Interviewer: The site poses a mixed chemical problem: exposed hydrophobic side chains need covering, while charged groups beside them need partners or water. The target is an unannotated protein from an Actinomycetes bacterium, possibly just one domain of it.

The target sequence is: MIEELITFDTEIAVMVARSPHGQATSWTPTETVQEDGICTLTISPAQNISAELAEKAQKLALDIAQEVGVVGVMAVEMFVKGDHLFINELAMRPHNSGHWTIDGSVTSQFEQHLRAILDLPLGDPSMTAEIAVMGNILGGEKTDMYRPYLHLMARNPELKFHQYKKEVRAGRKIGHVTTVGSDLLQLTTDVQHARDYMSGAIDE

The starting minibinder is: MFDIDIDERLGIDDEEQVIGMVEAVKRLFVILLRLYRESGSEDAEKFFKKIKKKLKKILKILREIEDDEEIDRLLDFFDRYS

Predicted structure:
Amino acid sequence: MIEELITFDTEIAVMVARSPHGQATSWTPTETVQEDGICTLTISPAQNISAELAEKAQKLALDIAQEVGVVGVMAVEMFVKGDHLFINELAMRPHNSGHWTIDGSVTSQFEQHLRAILDLPLGDPSMTAEIAVMGNILGGEKTDMYRPYLHLMARNPELKFHQYKKEVRAGRKIGHVTTVGSDLLQLTTDVQHARDYMSGAIDE
Amino acid sequence: MFDIDIDERLGIDDEEQVIGMVEAVKRLFVILLRLYRESGSEDAEKFFKKIKKKLKKILKILREIEDDEEIDRLLDFFDRYS
């Protein structure tokens, strides 16, 4: 790959689902925000691409799913430059870029994966709100997350917390949060605040 | 109904994925149990029992990734309801 010769505008992921008999559907293209090589946030739908490019991205992901014959869900990670799409990676499993679907879509990627592999009809992937923002939560120095969690419940009652059953260590992905609504700045601010608070970067 | 090798297709190998999977298993079980009981037909019963068996297999795979008493309790719960 000639990575140093090309500067991409944004990174997106498209989650698709395909049944054993070829029924297929996709979720809206989602922006994946990277910091130091780690995905920190996702924003659904992707805000930095035209409707035409979003439609092309979904069609491309569905075409790839058919070509490889996936049964279940698959993430198609893409780079965007102008009106061009470049495939970065495929992941034939539920994917971090689709965690927002738990709280932001009618059918989550996890339920859809099970529907597909159990040969049940696929569910509706449409969003339940205008915008969904998901943030990955990294642990900090403190291992007891009881008080940070209660603080955030009180401050941001709309946040949906998903904590993984892992030992808390600095830098370890220990969960994610999602919030939905119509005000992108407010949603991203709330999610970033939660990330910072849970990691110990701020103390309120 | 298409037979799928669940071990091959599930693709789950990290605790990050287990939490969403367990919730999806619970949701599908409750939905299918209600549909079976509302129908009462022998076809619905056979279908429900077939899917229940596959959902239990999925839970056992998830337990190998995350050894959790919650998954054991859910397997017991599935055994009590048919």
């Amino acid at each position: 790959m000639i990575e140093e010769l090309i500067t991409f505008d944004t990174e997106i992921a498209v989650m698709v689902a395909r049944s054993p008999h070829g029924q297929a559907t996709s979720w809206t293209p989602t922006e994946t925000v990277q910091e130091d090589g780690i995905c920190t946030l996702t924003i659904s739908p992707a805000q930095n691409i035209s409707a035409e490019l979003a439609e092309k991205a979904q069609k491309l992901a569905l075409d790839i799913a058919q070509e490889v014959g996936v049964v279940g869900v698959m993430a198609v990670e893409m780079f965007v430059k102008g009106d061009h799409l470049f495939i970065n990676e495929l992941a034939m499993r539920p994917h971090n870029s689709g965690h927002w679907t738990i709280d932001g879509s009618v059918t989550s990627q996890f339920e859809q994966h099970l529907r597909a592999i159990l040969d049940l009809p696929l569910g509706d992937p449409s969003m339940t709100a205008e915008i969904a923002v998901m943030g990955n939560i990294l642990g900090g120095e403190k291992t007891d997350m009881y008080r940070p969690y209660l603080h955030l419940m009180a401050r941001n009652p709309e946040l949906k917390f998903h904590q993984y059953k892992k030992e808390v260590r600095a830098g370890r992905k220990i969960g994610h949060v999602t919030t939905v609504g119509s005000d992108l700045l407010q949603l991203t601010t709330d999610v970033q605040h939660a990330r910072d608070y849970m990691s110990g970067a701020i103390d309120e | 109904m298409f037979d799928i090798d669940i071990d091959e297709r599930l693709g789950i190998d990290d605790e990050e994925q287990v939490i969403g999977m367990v919730e999806a298993v619970k949701r599908l079980f409750v939905i299918l149990l209600r549909l079976y009981r509302e129908s009462g037909s022998e076809d619905a019963e056979k279908f429900f029992k077939k899917i229940k068996k596959k959902l239990k297999k999925i839970l056992k795979i998830l337990r190998e990734i995350e050894d959790d008493e919650e998954i054991d309790r859910l397997l017991d719960f599935f055994d009590r309801y048919s």

How do they meet?

Designer: The structures and the effects of each edit all come from computational prediction, with nothing measured. The binder's second helix lies across the target's Phe110 and Leu114, flanked by its first and third helices. Its acidic residues reach the target's Lys165, Lys166 and Lys173. The binder has 82 residues, so higher numbers always belong to the target; lower ones are the binder's unless I say otherwise. Each candidate is compared with the parent, the best design so far.

Interviewer: What happens with F47A/I51T/I58K/D68G?

Designer: Predicted binding is greatly reduced. In the third helix, Ala47 loses the phenylalanine's contact with Leu120, while Thr51 and Lys58 set polar groups against Leu118 and Ile117. In the following loop, Gly68 gives up a salt bridge to Lys165. Poorer hydrophobic cover and the lost charge pair could both contribute.

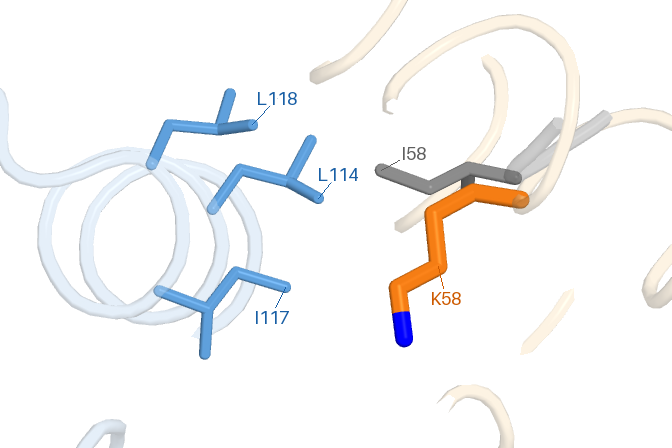
I58K beside the target's Leu114, Ile117 and Leu118, with the old side chain gray, the new one orange and target residues blue. Here and below, any dashes link polar atoms that lie close in one sampled model; the text goes by what most predictions agree on, which may be fewer bonds.

Interviewer: And E15D/E16W, at the start of the second helix?

Designer: Predicted affinity decreases. Asp15 gains a salt bridge to Lys166, but Trp16 exchanges the glutamate's hydrogen bonds to Asn96 and His99, and its salt bridge to Lys173, for contact with His95, His99 and Phe110. Aromatic bulk seems a poor substitute for those polar interactions.

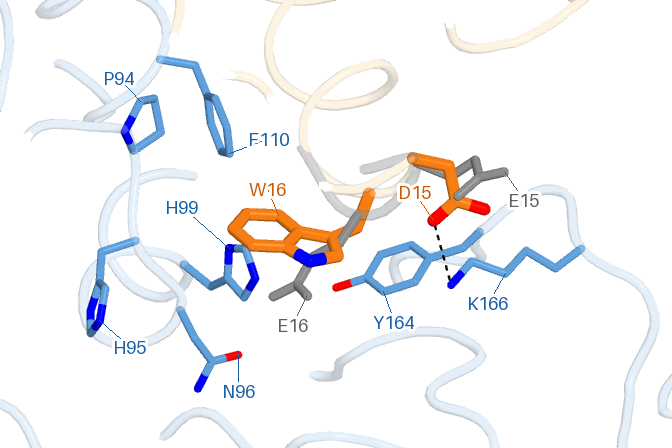
E15D/E16W with the target's Asn96, His99, Phe110, Tyr164 and Lys166.

Interviewer: What about Q17D/G20P, in the same helix?

Designer: Predicted binding is improved, and this candidate becomes the parent. The binder's Gly20 only grazes Phe110, whereas proline rests its ring against it. Asp17 stays against Phe110 but loses the glutamine's hydrogen bond to the Pro94 backbone. Proline may supply useful nonpolar surface and rigidity, though neither edit is tested alone.

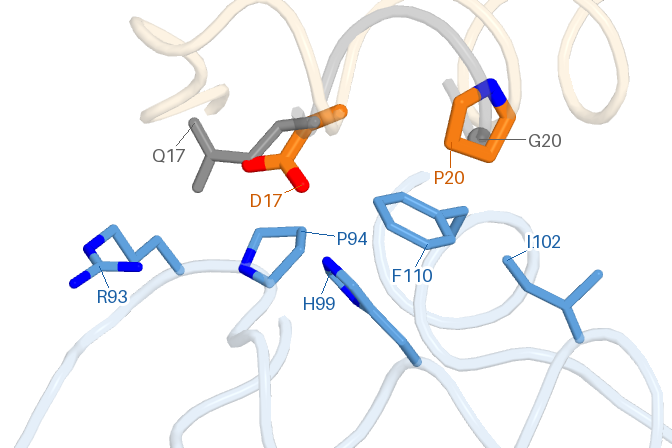
Q17D/G20P with the target's Pro94, His99, Ile102 and Phe110.

Interviewer: How does F2I/D17N/A24L/F47Y fare?

Designer: Predicted affinity decreases sharply, and the binder cannot be placed reliably. In the parent, Phe2 touches the target's Pro20, His21 and Asp119, Asp17 meets Phe110, and Phe47 meets Leu120. Ala24 sits against Phe110 and Glu111, where leucine might be too large, but no new contacts are available to check that.

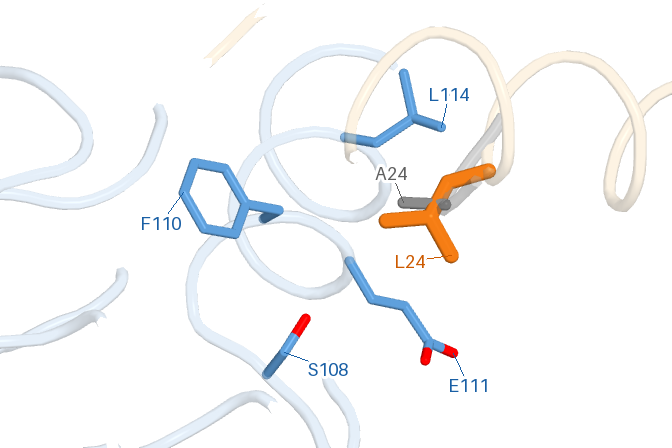
A24L with the target's Ser108, Phe110, Glu111 and Leu114.

Interviewer: Take L28F/I51K, in the second and third helices.

Designer: There is a large decrease in predicted affinity. Phe28 keeps the leucine's contacts and adds Leu120, but Ala24 loses Glu111 and Ile58 loses Leu114. Lys51 replaces nonpolar contact with Leu118 by a hydrogen bond to its backbone. The ring may disturb the fit, and a charge may be costly on this patch.

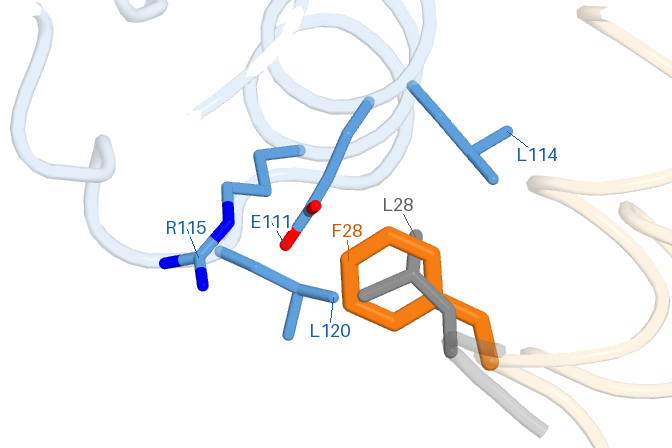
L28F with the target's Glu111, Leu114, Arg115 and Leu120.

Interviewer: What do the loop edits D14E/E66Q do?

Designer: They leave predicted binding essentially unchanged. Glu14 loses the aspartate's salt bridge to Lys166. Gln66 goes from leaning on Lys165 to hydrogen bonding with the backbone of Tyr164 and Lys165. These may offset each other, or both may matter little. The parent stays.

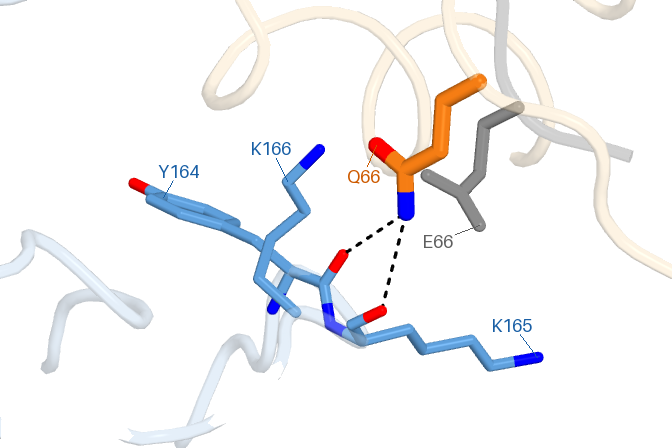
E66Q with the target's Tyr164, Lys165 and Lys166.

Interviewer: And R9I/L28F?

Designer: Predicted binding is reduced. In the first helix, Ile9 keeps Ile117 but loses the arginine's contact with the target's Val71 and its backbone hydrogen bond to His113. Phe28 moves from Glu111 and Arg115 toward Leu118 and Leu120. Ala24 again loses Glu111, suggesting that the larger ring shifts how the helix sits.

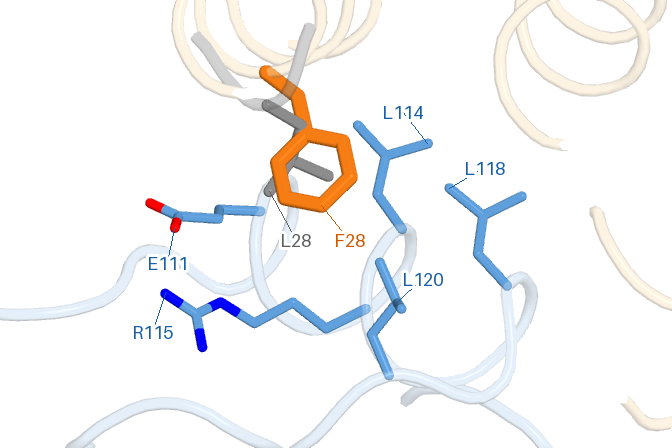
L28F with the target's Glu111, Leu114, Arg115, Leu118 and Leu120.

Interviewer: Where does E16L/D17S/R27K/E66D land?

Designer: Predicted affinity decreases. Leu16 touches Tyr164 and Lys173 but cannot make the glutamate's hydrogen bonds or salt bridge. Ser17 draws back from Phe110 and Asp66 from Lys165, while Lys27 preserves the salt bridge to Glu111. Losing the acid at position 16 is a plausible cause.

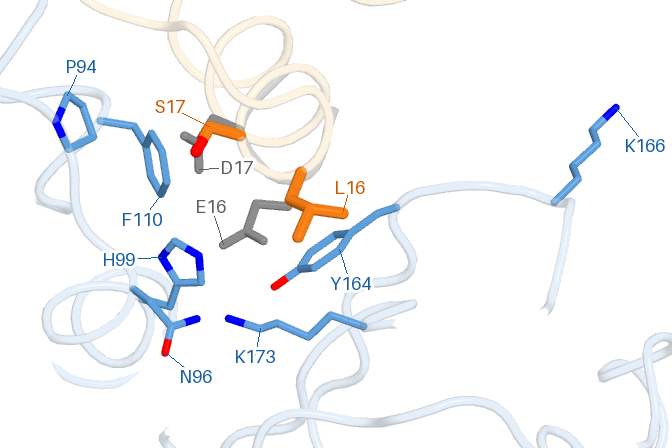
E16L/D17S with the target's Asn96, His99, Phe110, Tyr164 and Lys173.

Interviewer: What comes of L10K/R27Q?

Designer: This pair reduces predicted binding. Lys10, in the first helix, loses the leucine's backbone hydrogen bond to His113, as does neighbouring Arg9. Neutral Gln27, in the second helix, loses the salt bridge to Glu111. Lysine has the same backbone groups as leucine, so I infer that the segment shifts, though either edit could be responsible for the outcome.

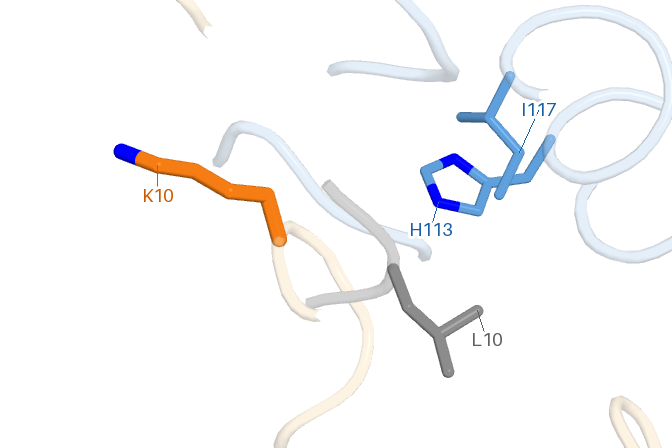
L10K with the target's His113 and Ile117.

Interviewer: How about I12G/E15R?

Designer: Predicted binding is reduced. Gly12, in the loop after the first helix, has no side chain to cover Pro94 as isoleucine does. Arg15 finds no lasting partner where glutamate brushes Lys166. A looser loop and a positive charge near the target's lysines are both possible explanations.

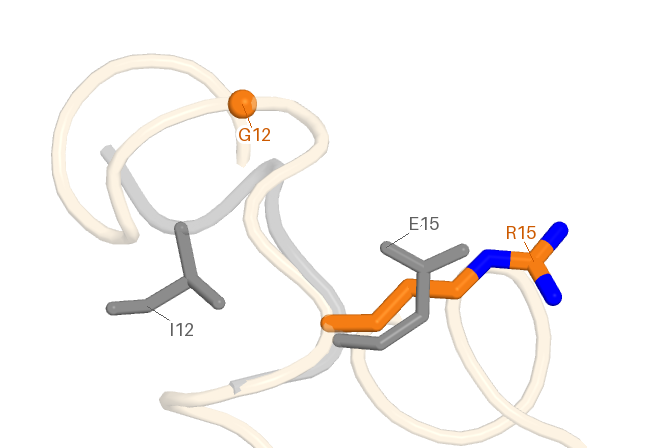
I12G/E15R, with the old binder laid onto the new pose and no target residue close enough to be drawn.

Interviewer: Consider D14E/E16D/D17E/E66G.

Designer: Predicted binding is about unchanged, so the parent stays. Glu14 and Gly66 let go of Lys166 and Lys165, while Glu17 keeps Phe110 and adds His99. Asp16 loses the hydrogen bonds to Asn96 and His99 but forms salt bridges with Lys166 and Lys173. Alongside the tryptophan and leucine results, this suggests that charge matters more than length at position 16.

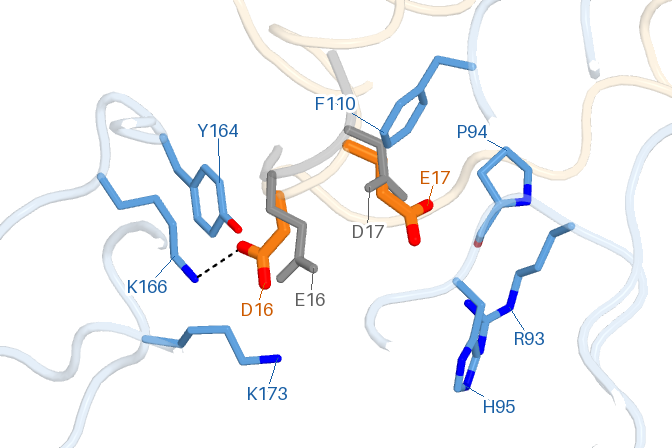
E16D/D17E with the target's Pro94, Phe110, Tyr164, Lys166 and Lys173.

Interviewer: What is the result for L10H/E15K/L28F/L55Y?

Designer: Predicted affinity decreases steeply, and no dependable bound arrangement emerges. The edits replace leucines that meet His113, Leu114 and Leu118 in the parent, and reverse a charge near Lys166. Phe28 is again part of an unfavorable combination, but the cause cannot be singled out.

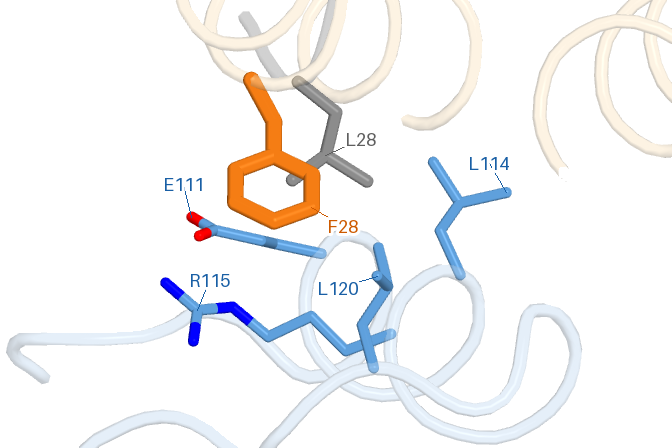
L28F with the target's Glu111, Leu114, Arg115 and Leu120.

Interviewer: And R9S/D17S?

Designer: Predicted binding is effectively unchanged, and neither edit is kept. Ser9 retains Ile117 but loses the target's Val71 and the hydrogen bond to His113. Ser17 only skims Phe110, while Met1 and Phe2 gain interactions with Asp119. Neither Arg9 nor Asp17 looks essential, which casts more suspicion on Phe28 in the R9I/L28F candidate.

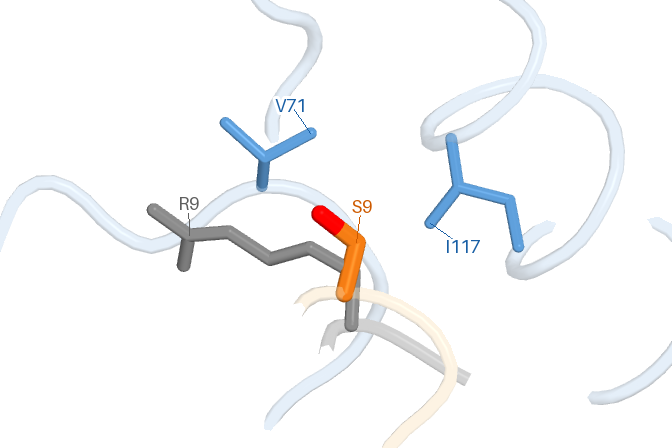
R9S with the target's Val71 and Ile117.

Interviewer: What does G11Y/D14Q/P20F/L55I give?

Designer: A decrease in predicted affinity. Phe20 reaches beyond Phe110 to His99, Ile102, His162, Tyr164 and His176. Tyr11 meets Arg93, Gln14 loses Lys166, and Ile55 stays on Leu118. Meanwhile Leu10, Ile12 and Glu16 lose His113, Pro94 and Asn96, respectively. The new bulk may displace neighbouring interactions.

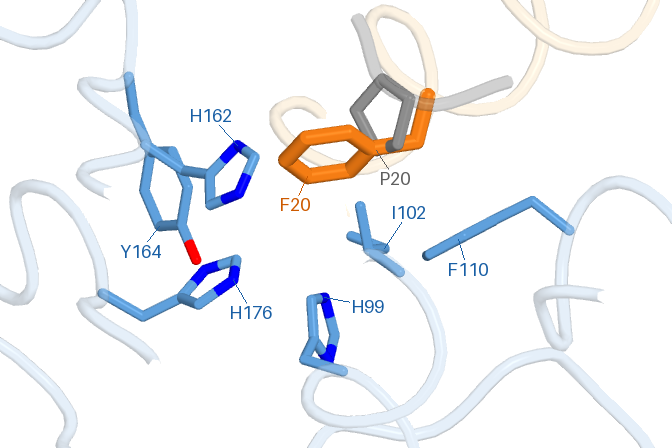
P20F with the target's His99, Ile102, Phe110, His162, Tyr164 and His176.

Interviewer: How does D17S/P20W/M21E/D68A compare?

Designer: Predicted binding is reduced. Trp20 extends to Ile102, His162 and His176, but Ala24 loses Phe110 and Ser17 hardly reaches it. Glu21 loses the methionine's contact with His113 and puts a charge against Phe110 and Leu114, where shedding water is probably costly. Ala68 drops the salt bridge to Lys165, although Glu70 supplies another.

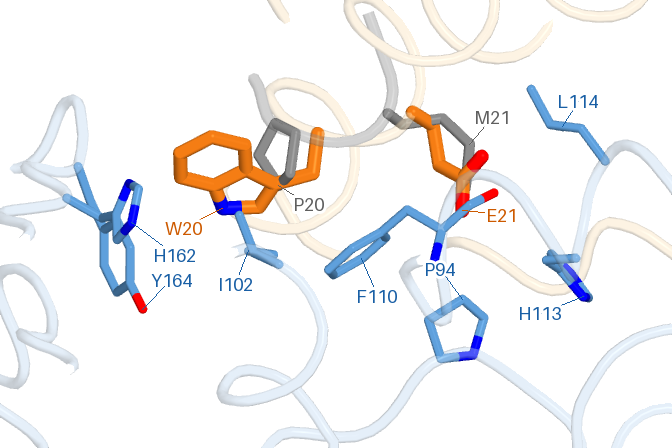
P20W/M21E with the target's Ile102, Phe110, His113, Leu114 and His162.

Interviewer: What about F2H/K54F?

Designer: Predicted binding is roughly unchanged, and the parent stands. Near the binder's amino terminus, His2 loses the phenylalanine's contacts with the target's Pro20, His21 and Asp119. In the third helix, Phe54 lies against Leu118 just as lysine does. Both positions may be tolerant, or the effects may cancel.

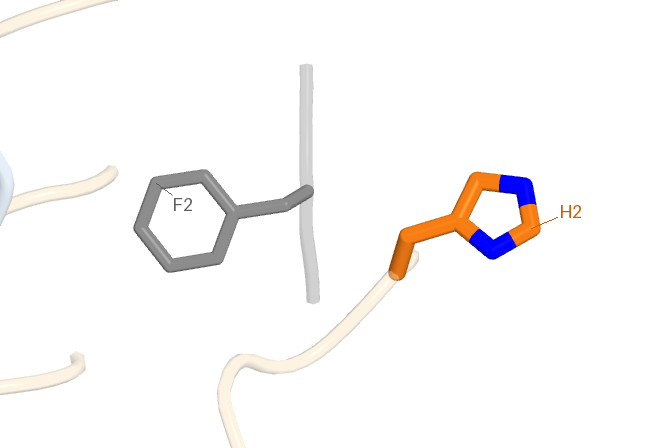
F2H, with the old binder laid onto the new pose and no target residue close enough to be drawn.

Interviewer: What happens with I6L/G11N/L32Y/E69P?

Designer: Predicted affinity increases, making this the new parent. In the second helix, Tyr32 settles against Leu120, which leucine scarcely reaches. In the loop, Asn11 hydrogen bonds to the Met92 backbone, whereas glycine only brushes Arg93. Leu6 in the first helix and Pro69 in the fourth touch the target lightly. Elsewhere, Leu10 gains Ile117 and Glu16 pairs with Lys166. Better cover at the interface's edges may help, but no single edit can take the credit.

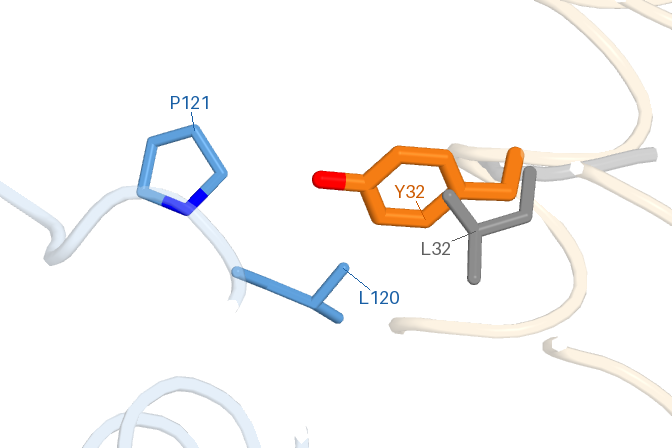
L32Y with the target's Leu120 and Pro121.

Interviewer: And R9Y/L55F?

Designer: Predicted binding stays about the same, so these are not carried forward. Tyr9 keeps the target's Val71, Ile117 and His113, but loses the arginine's hydrogen bond to the Ile117 backbone. Phe55, in the third helix, makes firmer contact with Leu118 than leucine does, with no evident net benefit.

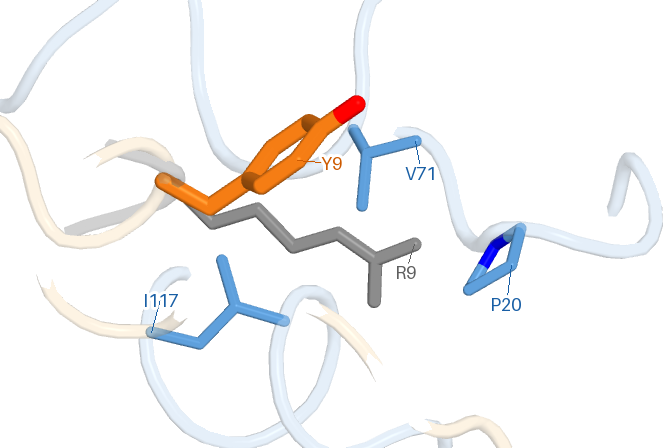
R9Y with the target's Pro20, Val71 and Ile117.

Interviewer: Which design comes out best?

Designer: The one combining Q17D/G20P with I6L/G11N/L32Y/E69P. Its predicted binding is improved over the start, and its interface is modelled with confidence.

Its sequence is: MFDIDLDERLNIDDEEDVIPMVEAVKRLFVIYLRLYRESGSEDAEKFFKKIKKKLKKILKILREIEDDPEIDRLLDFFDRYS

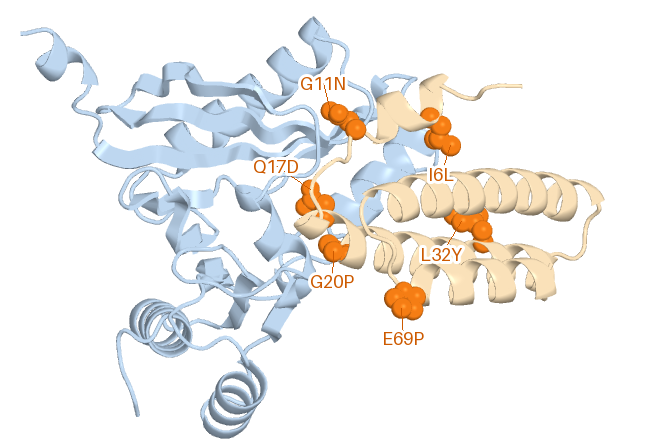
The whole final complex, with the target pale blue, the binder pale orange and side chains that differ from the start as orange spheres.

Interviewer: What does this target want from a binder?

Designer: The predictions favor a close nonpolar fit over Phe110 and Leu114, supplied by the binder's Pro20, Met21, Ala24, Val25 and Leu28. Around that, they favor hydrophobic side chains at 10, 12, 47, 51 and 58 to cover Pro94, Ile117, Leu118 and Leu120, with Tyr32 at the edge and Asn11 hydrogen bonding to the Met92 backbone. The preferred charge pairs are an acid at 16, facing Lys166 and Lys173, and probably a base at 27, facing Glu111. Positions 9, 14, 17, 54 and 66 appear more forgiving.

Every candidate has several edits, so these preferences are inferences. With that caution, the predictions favor avoiding large aromatics at 16, 20 and 28, new charges on the hydrophobic patch at 21, 51 and 58, and a positive residue at 15, near the target's lysines.